Mutating a minibinder against an Acidobacteriota HAD hydrolase

The target is a HAD hydrolase family protein from Acidobacteriota: MEIQDGLIETAANIKLLALDCDGVLTDGRLYLGRNGEELKVFHVHDGYGIVKWKNAGLLSAVITARESPMVSSRAEELGIDHVVQNAKDKASELLNICRVEGIDASECAYVGDDNADLAAFEVAGLPIAVANAVPEVLAAASLVTSKSGGAGAVREVVEALLASRN

The starting minibinder is: SIEFEVDGYKVEVDLEVEEPPDPDDNFVLFDVTIRIYDEDDELVDELDFEAMINLGPKSALDDESVENVLKRAFETIVRHHLN

Co-folded model of the target and the binder:
């Protein structure tokens, strides 16, 4: 992901990386059975990316419209700072995280793939779409990854944002 | 390791169990490497990922082979990859 000159300062000031889960951390497939969710598949490069972001002293969040104990467990493993599930309004949830952390929404990157993410795109300083995002999300994003959700897109975002700070 | 065939491809799966943070959870986190070979035993693809897989209640693990549950999950993942 190449950050154009007009966005370099915004990218360099990002303090919070906010992520959807399904379609961003995963490829968007849901594996559901009689007894609930059966599996989720994550990419190892995205896991390393999130840890690298945390080790740089920066904040991360997951904001998802669904509820899954697998999301909580993954977030705990990676040290994700905020986990919001059953989000009915992703913009309000992002703004609430900003208030708790004492940061401005202009200091947030939000990575999304589907129409529920558009509300968060309107308030985030840096709305980012994954390559597999729906057309409306691709059109509304300031940046688009070359990799798809669940296939290294989050690692790609982390590397680009960290590179912009140097 | 787990082995199976999908659409004429030979598949080998290496798993490393990572300990879940809550032992009451019905799912287990695995580091997964899948190697896919063609009919001439040539490596045609390699997939590396982490999967959380619901194995069911720990009291029920003896009721169904854990290997069969894992094989079904990975067959599904590989079919999606090949299509």
């Amino acid at each position: 992901m190449e950050i154009q000159d007009g966005l370099i300062e915004t990218a360099a000031n990002i303090k919070l990386l906010a992520l959807d889960c399904d379609g961003v951390l995963t490829d968007g497939r849901l594996y559901l059975g009689r007894n609930g969710e059966e599996l989720k598949v994550f990419h190892v490069h995205d896991g390393y990316g999130i840890v690298k972001w945390k080790n740089a002293g920066l904040l991360s969040a997951v904001i998802t419209a669904r509820e899954s104990p697998m999301v909580s467990s993954r977030a705990e493993e990676l040290g994700i700072d905020h986990v919001v599930q059953n989000a009915k309004d992703k913009a309000s949830e992002l703004l609430n995280i900003c208030r708790v952390e004492g940061i401005d929404a202009s200091e947030c990157a939000y990575v999304g793939d589907d129409n529920a993410d558009l509300a968060a795109f309107e308030v985030a300083g840096l709305p980012i779409a994954v390559a597999n995002a729906v057309p409306e999300v691709l059109a509304a994003a300031s940046l688009v990854t070359s990799k798809s959700g669940g296939a290294g897109a989050v690692r790609e975002v982390v590397e680009a944002l960290l590179a912009s700070r140097n | 390791s787990i082995e199976f065939e999908v659409d004429g491809y030979k598949v080998e799966v290496d798993l490393e169990v990572e300990e879940p943070p809550d032992p009451d959870d019905n799912f287990v986190l695995f580091d997964v490497t899948i190697r896919i070979y063609d009919e001439d035993d040539e490596l045609v693809d390699e997939l590396d990922f982490e999967a959380m897989i619901n194995l069911g209640p720990k009291s029920a693990l003896d009721d169904e082979s854990v290997e069969n549950v894992l094989k079904r999950a990975f067959e599904t993942i590989v079919r999606h990859h090949l299509n």

Every structure and outcome here is predicted, and none comes from measurement.

Step 1. Problem: Determine whether the binder with Ala51Pro and Thr76Lys retains, exceeds or falls short of the predicted binding of the starting design, the first baseline. Solution: It roughly retains it, and the baseline stays. In the binder's helix, Lys76 keeps threonine's contact with target Tyr31 and adds a salt bridge to target Glu38, to no evident benefit. In strand 4, Pro51 only grazes the target, as alanine does.

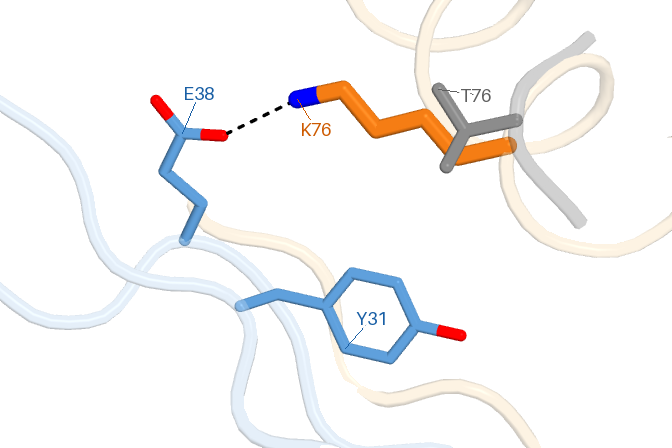
Thr76Lys near target Tyr31 and Glu38, with the old side chain gray, the new one orange and target residues blue. Only one of the repeated predictions is pictured each time, with dashes for its possible hydrogen bonds; only those that persist from model to model count as bonds in the text.

Step 2. Problem: Relative to the baseline, is the variant with Glu18Ile and Asp48Asn predicted to bind more tightly or more loosely? Solution: More loosely, so both are dropped. Loop residue Glu18 sits near the like charge of target Glu77, while Asp48 in strand 4 skims target His43 and Val44. The variant cannot be placed reliably, so contacts do not explain the loss.

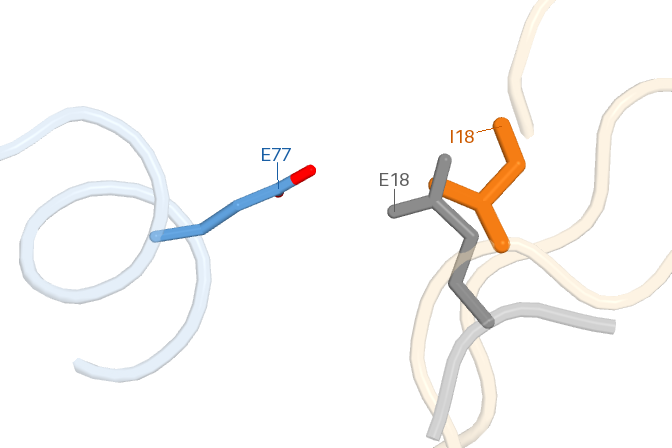
Glu18Ile beside target Glu77.

Step 3. Problem: Does Leu29Glu make the binder less effective in the predictions? Solution: No, more effective, and it becomes the baseline. Leu29, in strand 3, hardly reaches target Glu77. Glutamate forms a salt bridge with target Arg74, which plausibly outweighs repulsion from Glu77. Binder Val69 also gains contact with target Leu39.

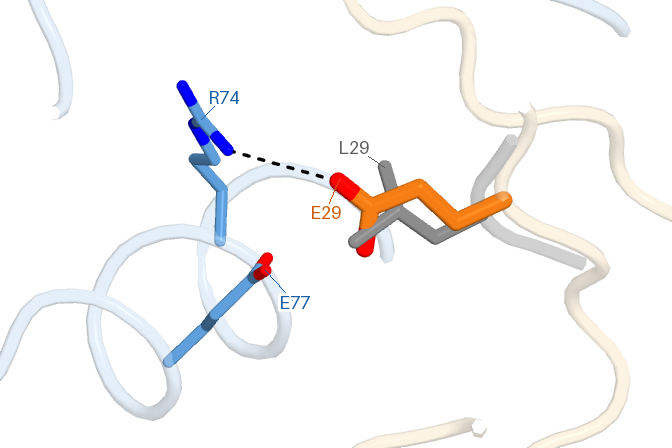
Leu29Glu with target Arg74 and Glu77.

Step 4. Problem: Determine whether Glu50Ile with Leu61Trp retains, exceeds or falls short of the baseline's computed binding. Solution: It exceeds it, and both mutations carry forward. In strand 4, Glu50 pairs with target Arg74 but lies near the negative Glu77. Isoleucine keeps the backbone hydrogen bond to target Phe42 and rests against Phe42, Val44 and Arg74, suggesting that nonpolar packing suits this spot better than an acid. Binder loop position 61 makes no lasting contact either way, though its contribution cannot be separated.

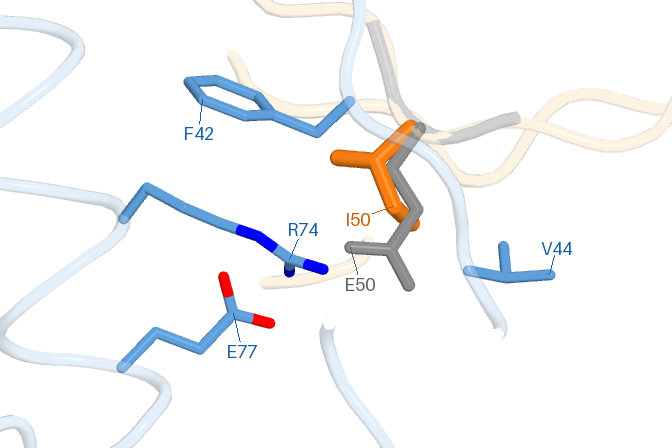
Glu50Ile among target Phe42, Val44, Arg74 and Glu77.

Step 5. Problem: Is the Met52Trp variant modelled as a tighter or looser binder than the baseline? Solution: Much looser, so methionine stays. Both residues, in strand 4, bond to the backbone of target Lys40 and touch Phe42, Met70, Ser73 and Arg74. With tryptophan, however, binder Glu29 loses its salt bridge to target Arg74, and binder Ile50 and Glu19 lose packing. The rigid ring probably crowds a space that flexible methionine fits.

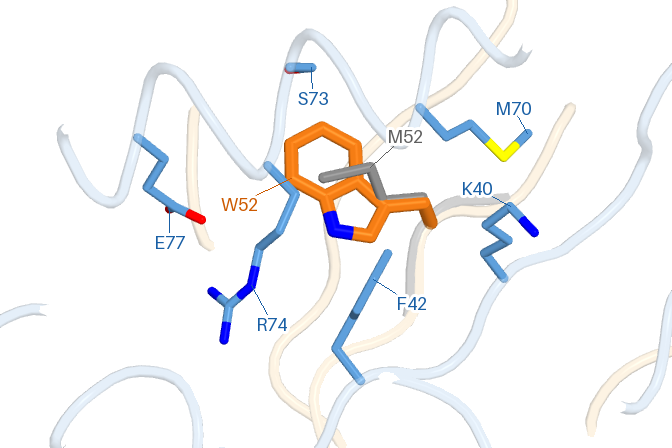
Met52Trp amid target Lys40, Phe42, Met70, Ser73 and Arg74.

Step 6. Problem: Do Phe27His and Asp48Asn make predicted binding less effective? Solution: Yes, and neither is kept. In its loop, His27 retains phenylalanine's contacts with target Pro69, Met70 and Ser73 and adds a hydrogen bond to Ser73. Binder position 48 stays marginal, while Glu29 loses its salt bridge to target Arg74. The patch may prefer a nonpolar ring, but Asp48Asn, also present in step 2, could be responsible.

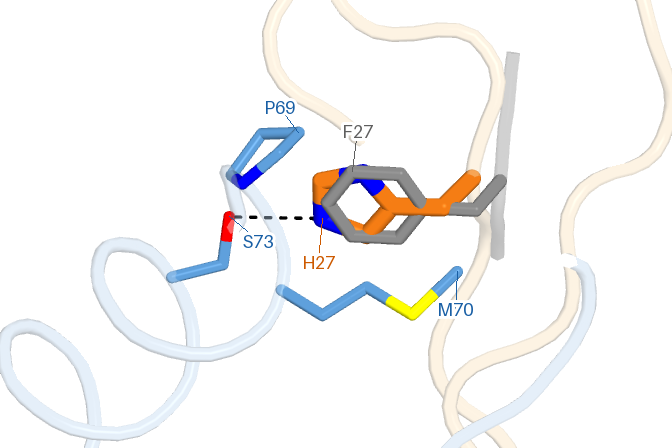
Phe27His with target Pro69, Met70 and Ser73.

Step 7. Problem: Determine whether Met52Glu retains, exceeds or falls short of the baseline's predicted binding. Solution: It falls far short and is discarded. No dependable bound arrangement emerges. A likely reason is the cost of burying a charge where methionine lies against target Phe42 and Met70, even with Arg74 nearby.

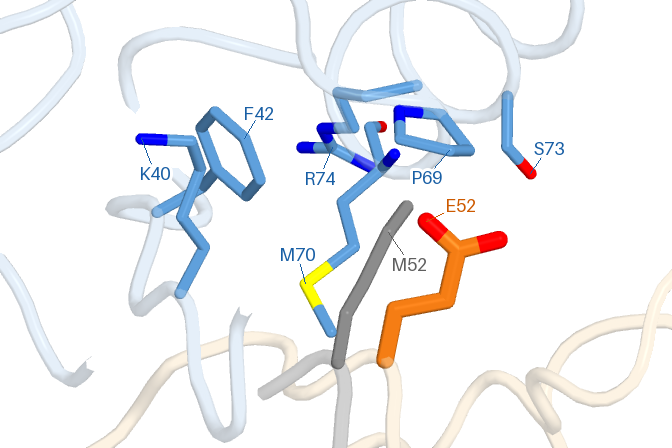
Met52Glu laid onto the earlier design's pose, near target Phe42, Met70, Ser73 and Arg74.

Step 8. Problem: Relative to the baseline, do Glu19Lys and Phe49Trp give tighter or looser computed binding? Solution: Neither; it is about the same, and the baseline stands. Loop residue 19 trades an electrically unfavorable contact with target Glu77 for hydrogen bonds to Ser73. In strand 4, Trp49 keeps contact with target Val41 and reaches His43, while binder Asp48 gains a backbone bond to target Val44. Extra contacts need not raise predicted affinity.

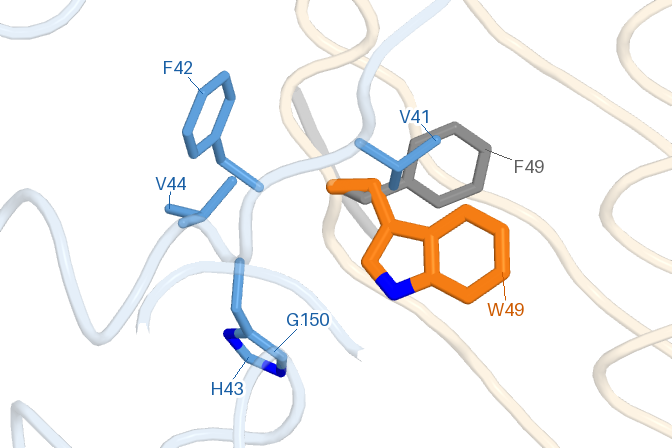
Phe49Trp beside target Val41, Phe42, His43 and Val44.

Step 9. Problem: Are Glu29Leu and Met52Glu expected to make the binder less effective? Solution: Yes, far less, and both are rejected. They remove the binder's salt bridge to target Arg74 and the methionine that lies against target Phe42 and Met70, and the complex cannot be modelled with confidence. Step 7 shows that Met52Glu alone suffices for a large loss.

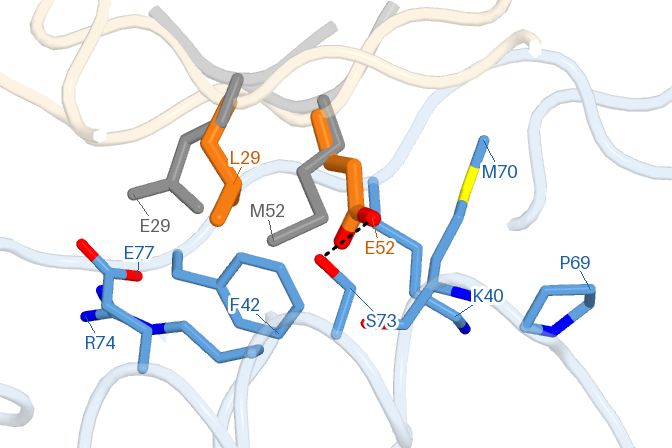
Met52Glu and Glu29Leu with target Phe42, Met70, Arg74 and Glu77.

Step 10. Problem: Determine whether Pro21Leu with Phe49Val retains, exceeds or falls short of the baseline's modelled binding. Solution: It exceeds it and becomes the baseline. Loop residue Pro21 has no stable contact, whereas leucine leans on target Glu76. Binder Val49 meets target Val41 as phenylalanine does, so a ring seems unnecessary there. Binder Glu19 also leaves the like charge of target Glu77. Neither mutation can be credited alone.

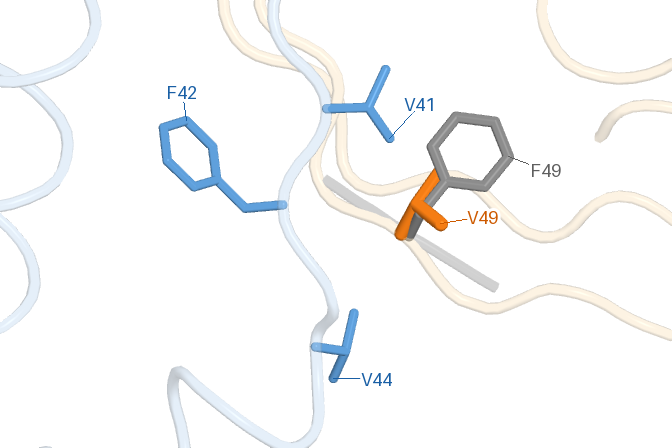
Phe49Val with target Val41, Phe42 and Val44.

Step 11. Problem: Is the variant with Phe27Tyr and Ile50Val predicted to be tighter or looser than the baseline? Solution: Looser, so it is set aside. Tyr27 keeps target Pro69 and Met70 but loses Ser73, and the shorter Val50 keeps target Arg74 but loses Val44. Binder Met52 also parts from target Ser73 and Arg74. Thinner packing is a plausible cause.

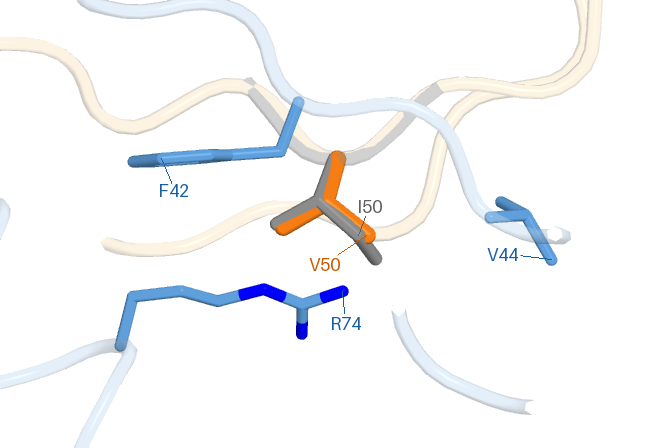
Ile50Val near target Phe42, Val44 and Arg74.

Step 12. Problem: Does Asn54Asp make computed binding less effective? Solution: No, about equally effective, and the baseline is unchanged. This loop residue keeps its backbone bond to target Glu38, but stops packing against it and loses a hydrogen bond to the backbone of target Glu37. Those contacts may be minor, or offset by new ones, such as binder Leu55 against target Glu38.

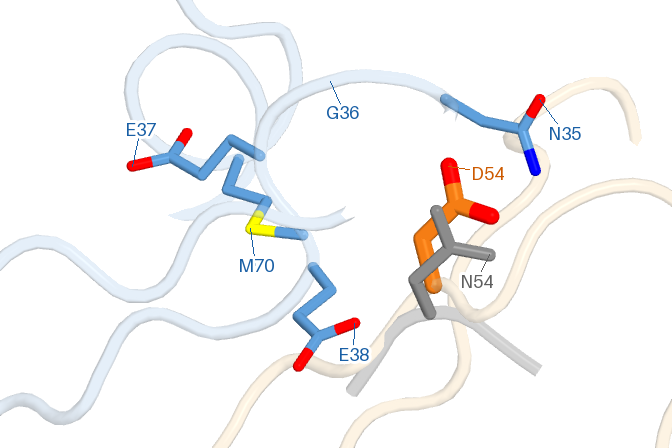
Asn54Asp beside target Asn35, Gly36, Glu37 and Glu38.

Step 13. Problem: Determine whether Ile50Glu with Asn54Gly retains, exceeds or falls short of the baseline's predicted binding. Solution: It falls far short, and both are dropped. Glu50 regains its salt bridge to target Arg74, along with its closeness to Glu77. Binder Gly54 keeps only the backbone bond to target Glu38. The binder shifts, its Leu21 leaving target Glu76 and its His80 losing a hydrogen bond to target Tyr31. Charge repulsion and a floppier loop may both contribute.

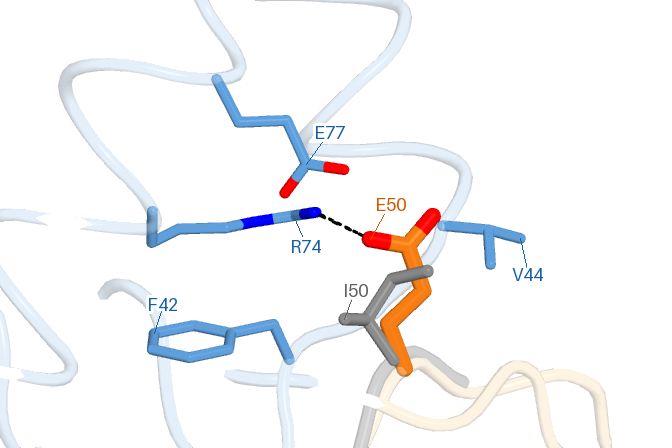
Ile50Glu among target Phe42, Val44, Arg74 and Glu77.

Step 14. Problem: Relative to the baseline, do Ala73Leu and Ile77Phe give tighter or looser modelled binding? Solution: Tighter, and both helix mutations are adopted. Ala73 scarcely reaches target Leu39, whereas leucine lies against both Glu38 and Leu39. Binder Phe77 keeps isoleucine's contact with target Val41 but gives up Leu39. Binder Arg72 gains a salt bridge to target Glu38, while binder His80 leaves target Tyr31. Together, the larger side chains probably fill the gap between binder helix and target strand better.

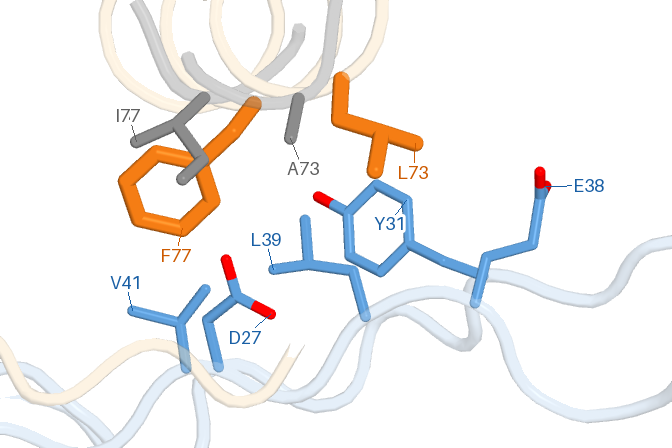
Ile77Phe and Ala73Leu with target Tyr31, Glu38, Leu39 and Val41.

Step 15. Problem: Do Leu21Pro and Ile50Asp make the binder less effective in the predictions? Solution: Yes, so the baseline holds. Pro21 forfeits leucine's contacts with target Glu76 and Glu77. Binder Asp50 loses target Val44 and sits near Glu77. Both Asp50 and binder Glu29 gain salt bridges to target Arg74, which apparently cannot repay the lost packing and added repulsion.

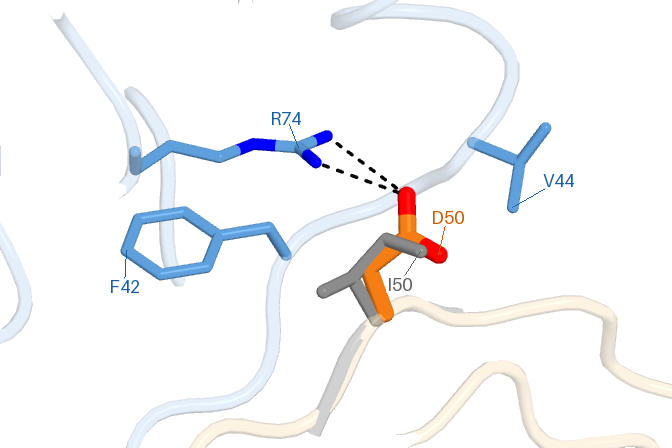
Ile50Asp with target Phe42, Val44 and Arg74.

Step 16. Problem: Determine whether Leu21Asn with Ile50Val retains, exceeds or falls short of the baseline's computed binding. Solution: It roughly retains it, and the baseline stays. Asn21 merely brushes target Glu76, and binder Val50 again loses target Val44 while keeping the backbone bond to Phe42. This tolerance suggests that Phe27Tyr drives the loss in step 11, although the baselines differ.

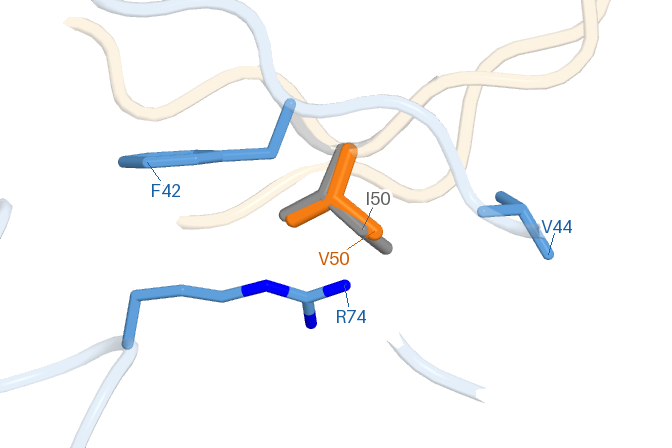
Ile50Val beside target Phe42, Val44 and Arg74.

The best design is that of step 14, carrying Pro21Leu, Leu29Glu, Phe49Val, Glu50Ile, Leu61Trp, Ala73Leu and Ile77Phe. It has a confidently modelled interface and is predicted to bind far better than the start: SIEFEVDGYKVEVDLEVEEPLDPDDNFVEFDVTIRIYDEDDELVDELDVIAMINLGPKSAWDDESVENVLKRLFETFVRHHLN

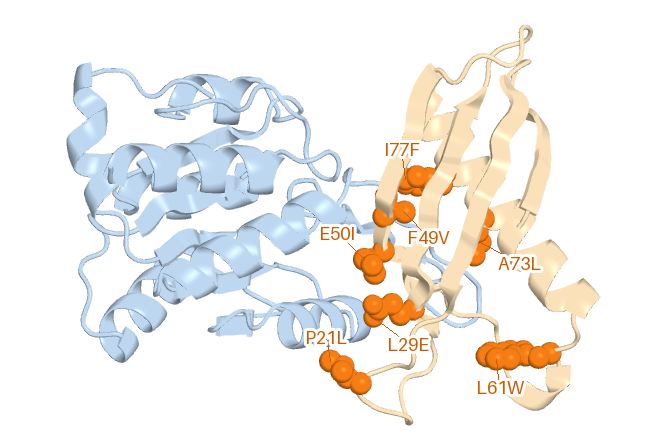
The final complex, with the target pale blue, the binder pale orange and side chains that differ from the start as orange spheres.

The predictions favor a binder whose backbone at positions 48, 50, 52 and 54 pairs with target Val44, Phe42, Lys40 and Glu38. Position 52 does best with flexible methionine, and tryptophan or glutamate there is very costly. Position 50 favors a branched nonpolar residue, and both variants that put an acid back lose ground, though each carries a second mutation. Valine suffices at 49, and 54 accepts asparagine or aspartate.

Around this strand, the predictions favor large nonpolar residues at binder positions 73 and 77 together, covering target Leu39 and Val41. Glutamate beats leucine at binder position 29, although its salt bridge is absent from the final model. Position 21 does well with leucine and appears to tolerate asparagine. Binder Phe27 is best kept against target Pro69 and Met70, since variants with more polar rings fare worse. Above all, the predictions discourage trading well-fitted nonpolar packing for an extra salt bridge or hydrogen bond.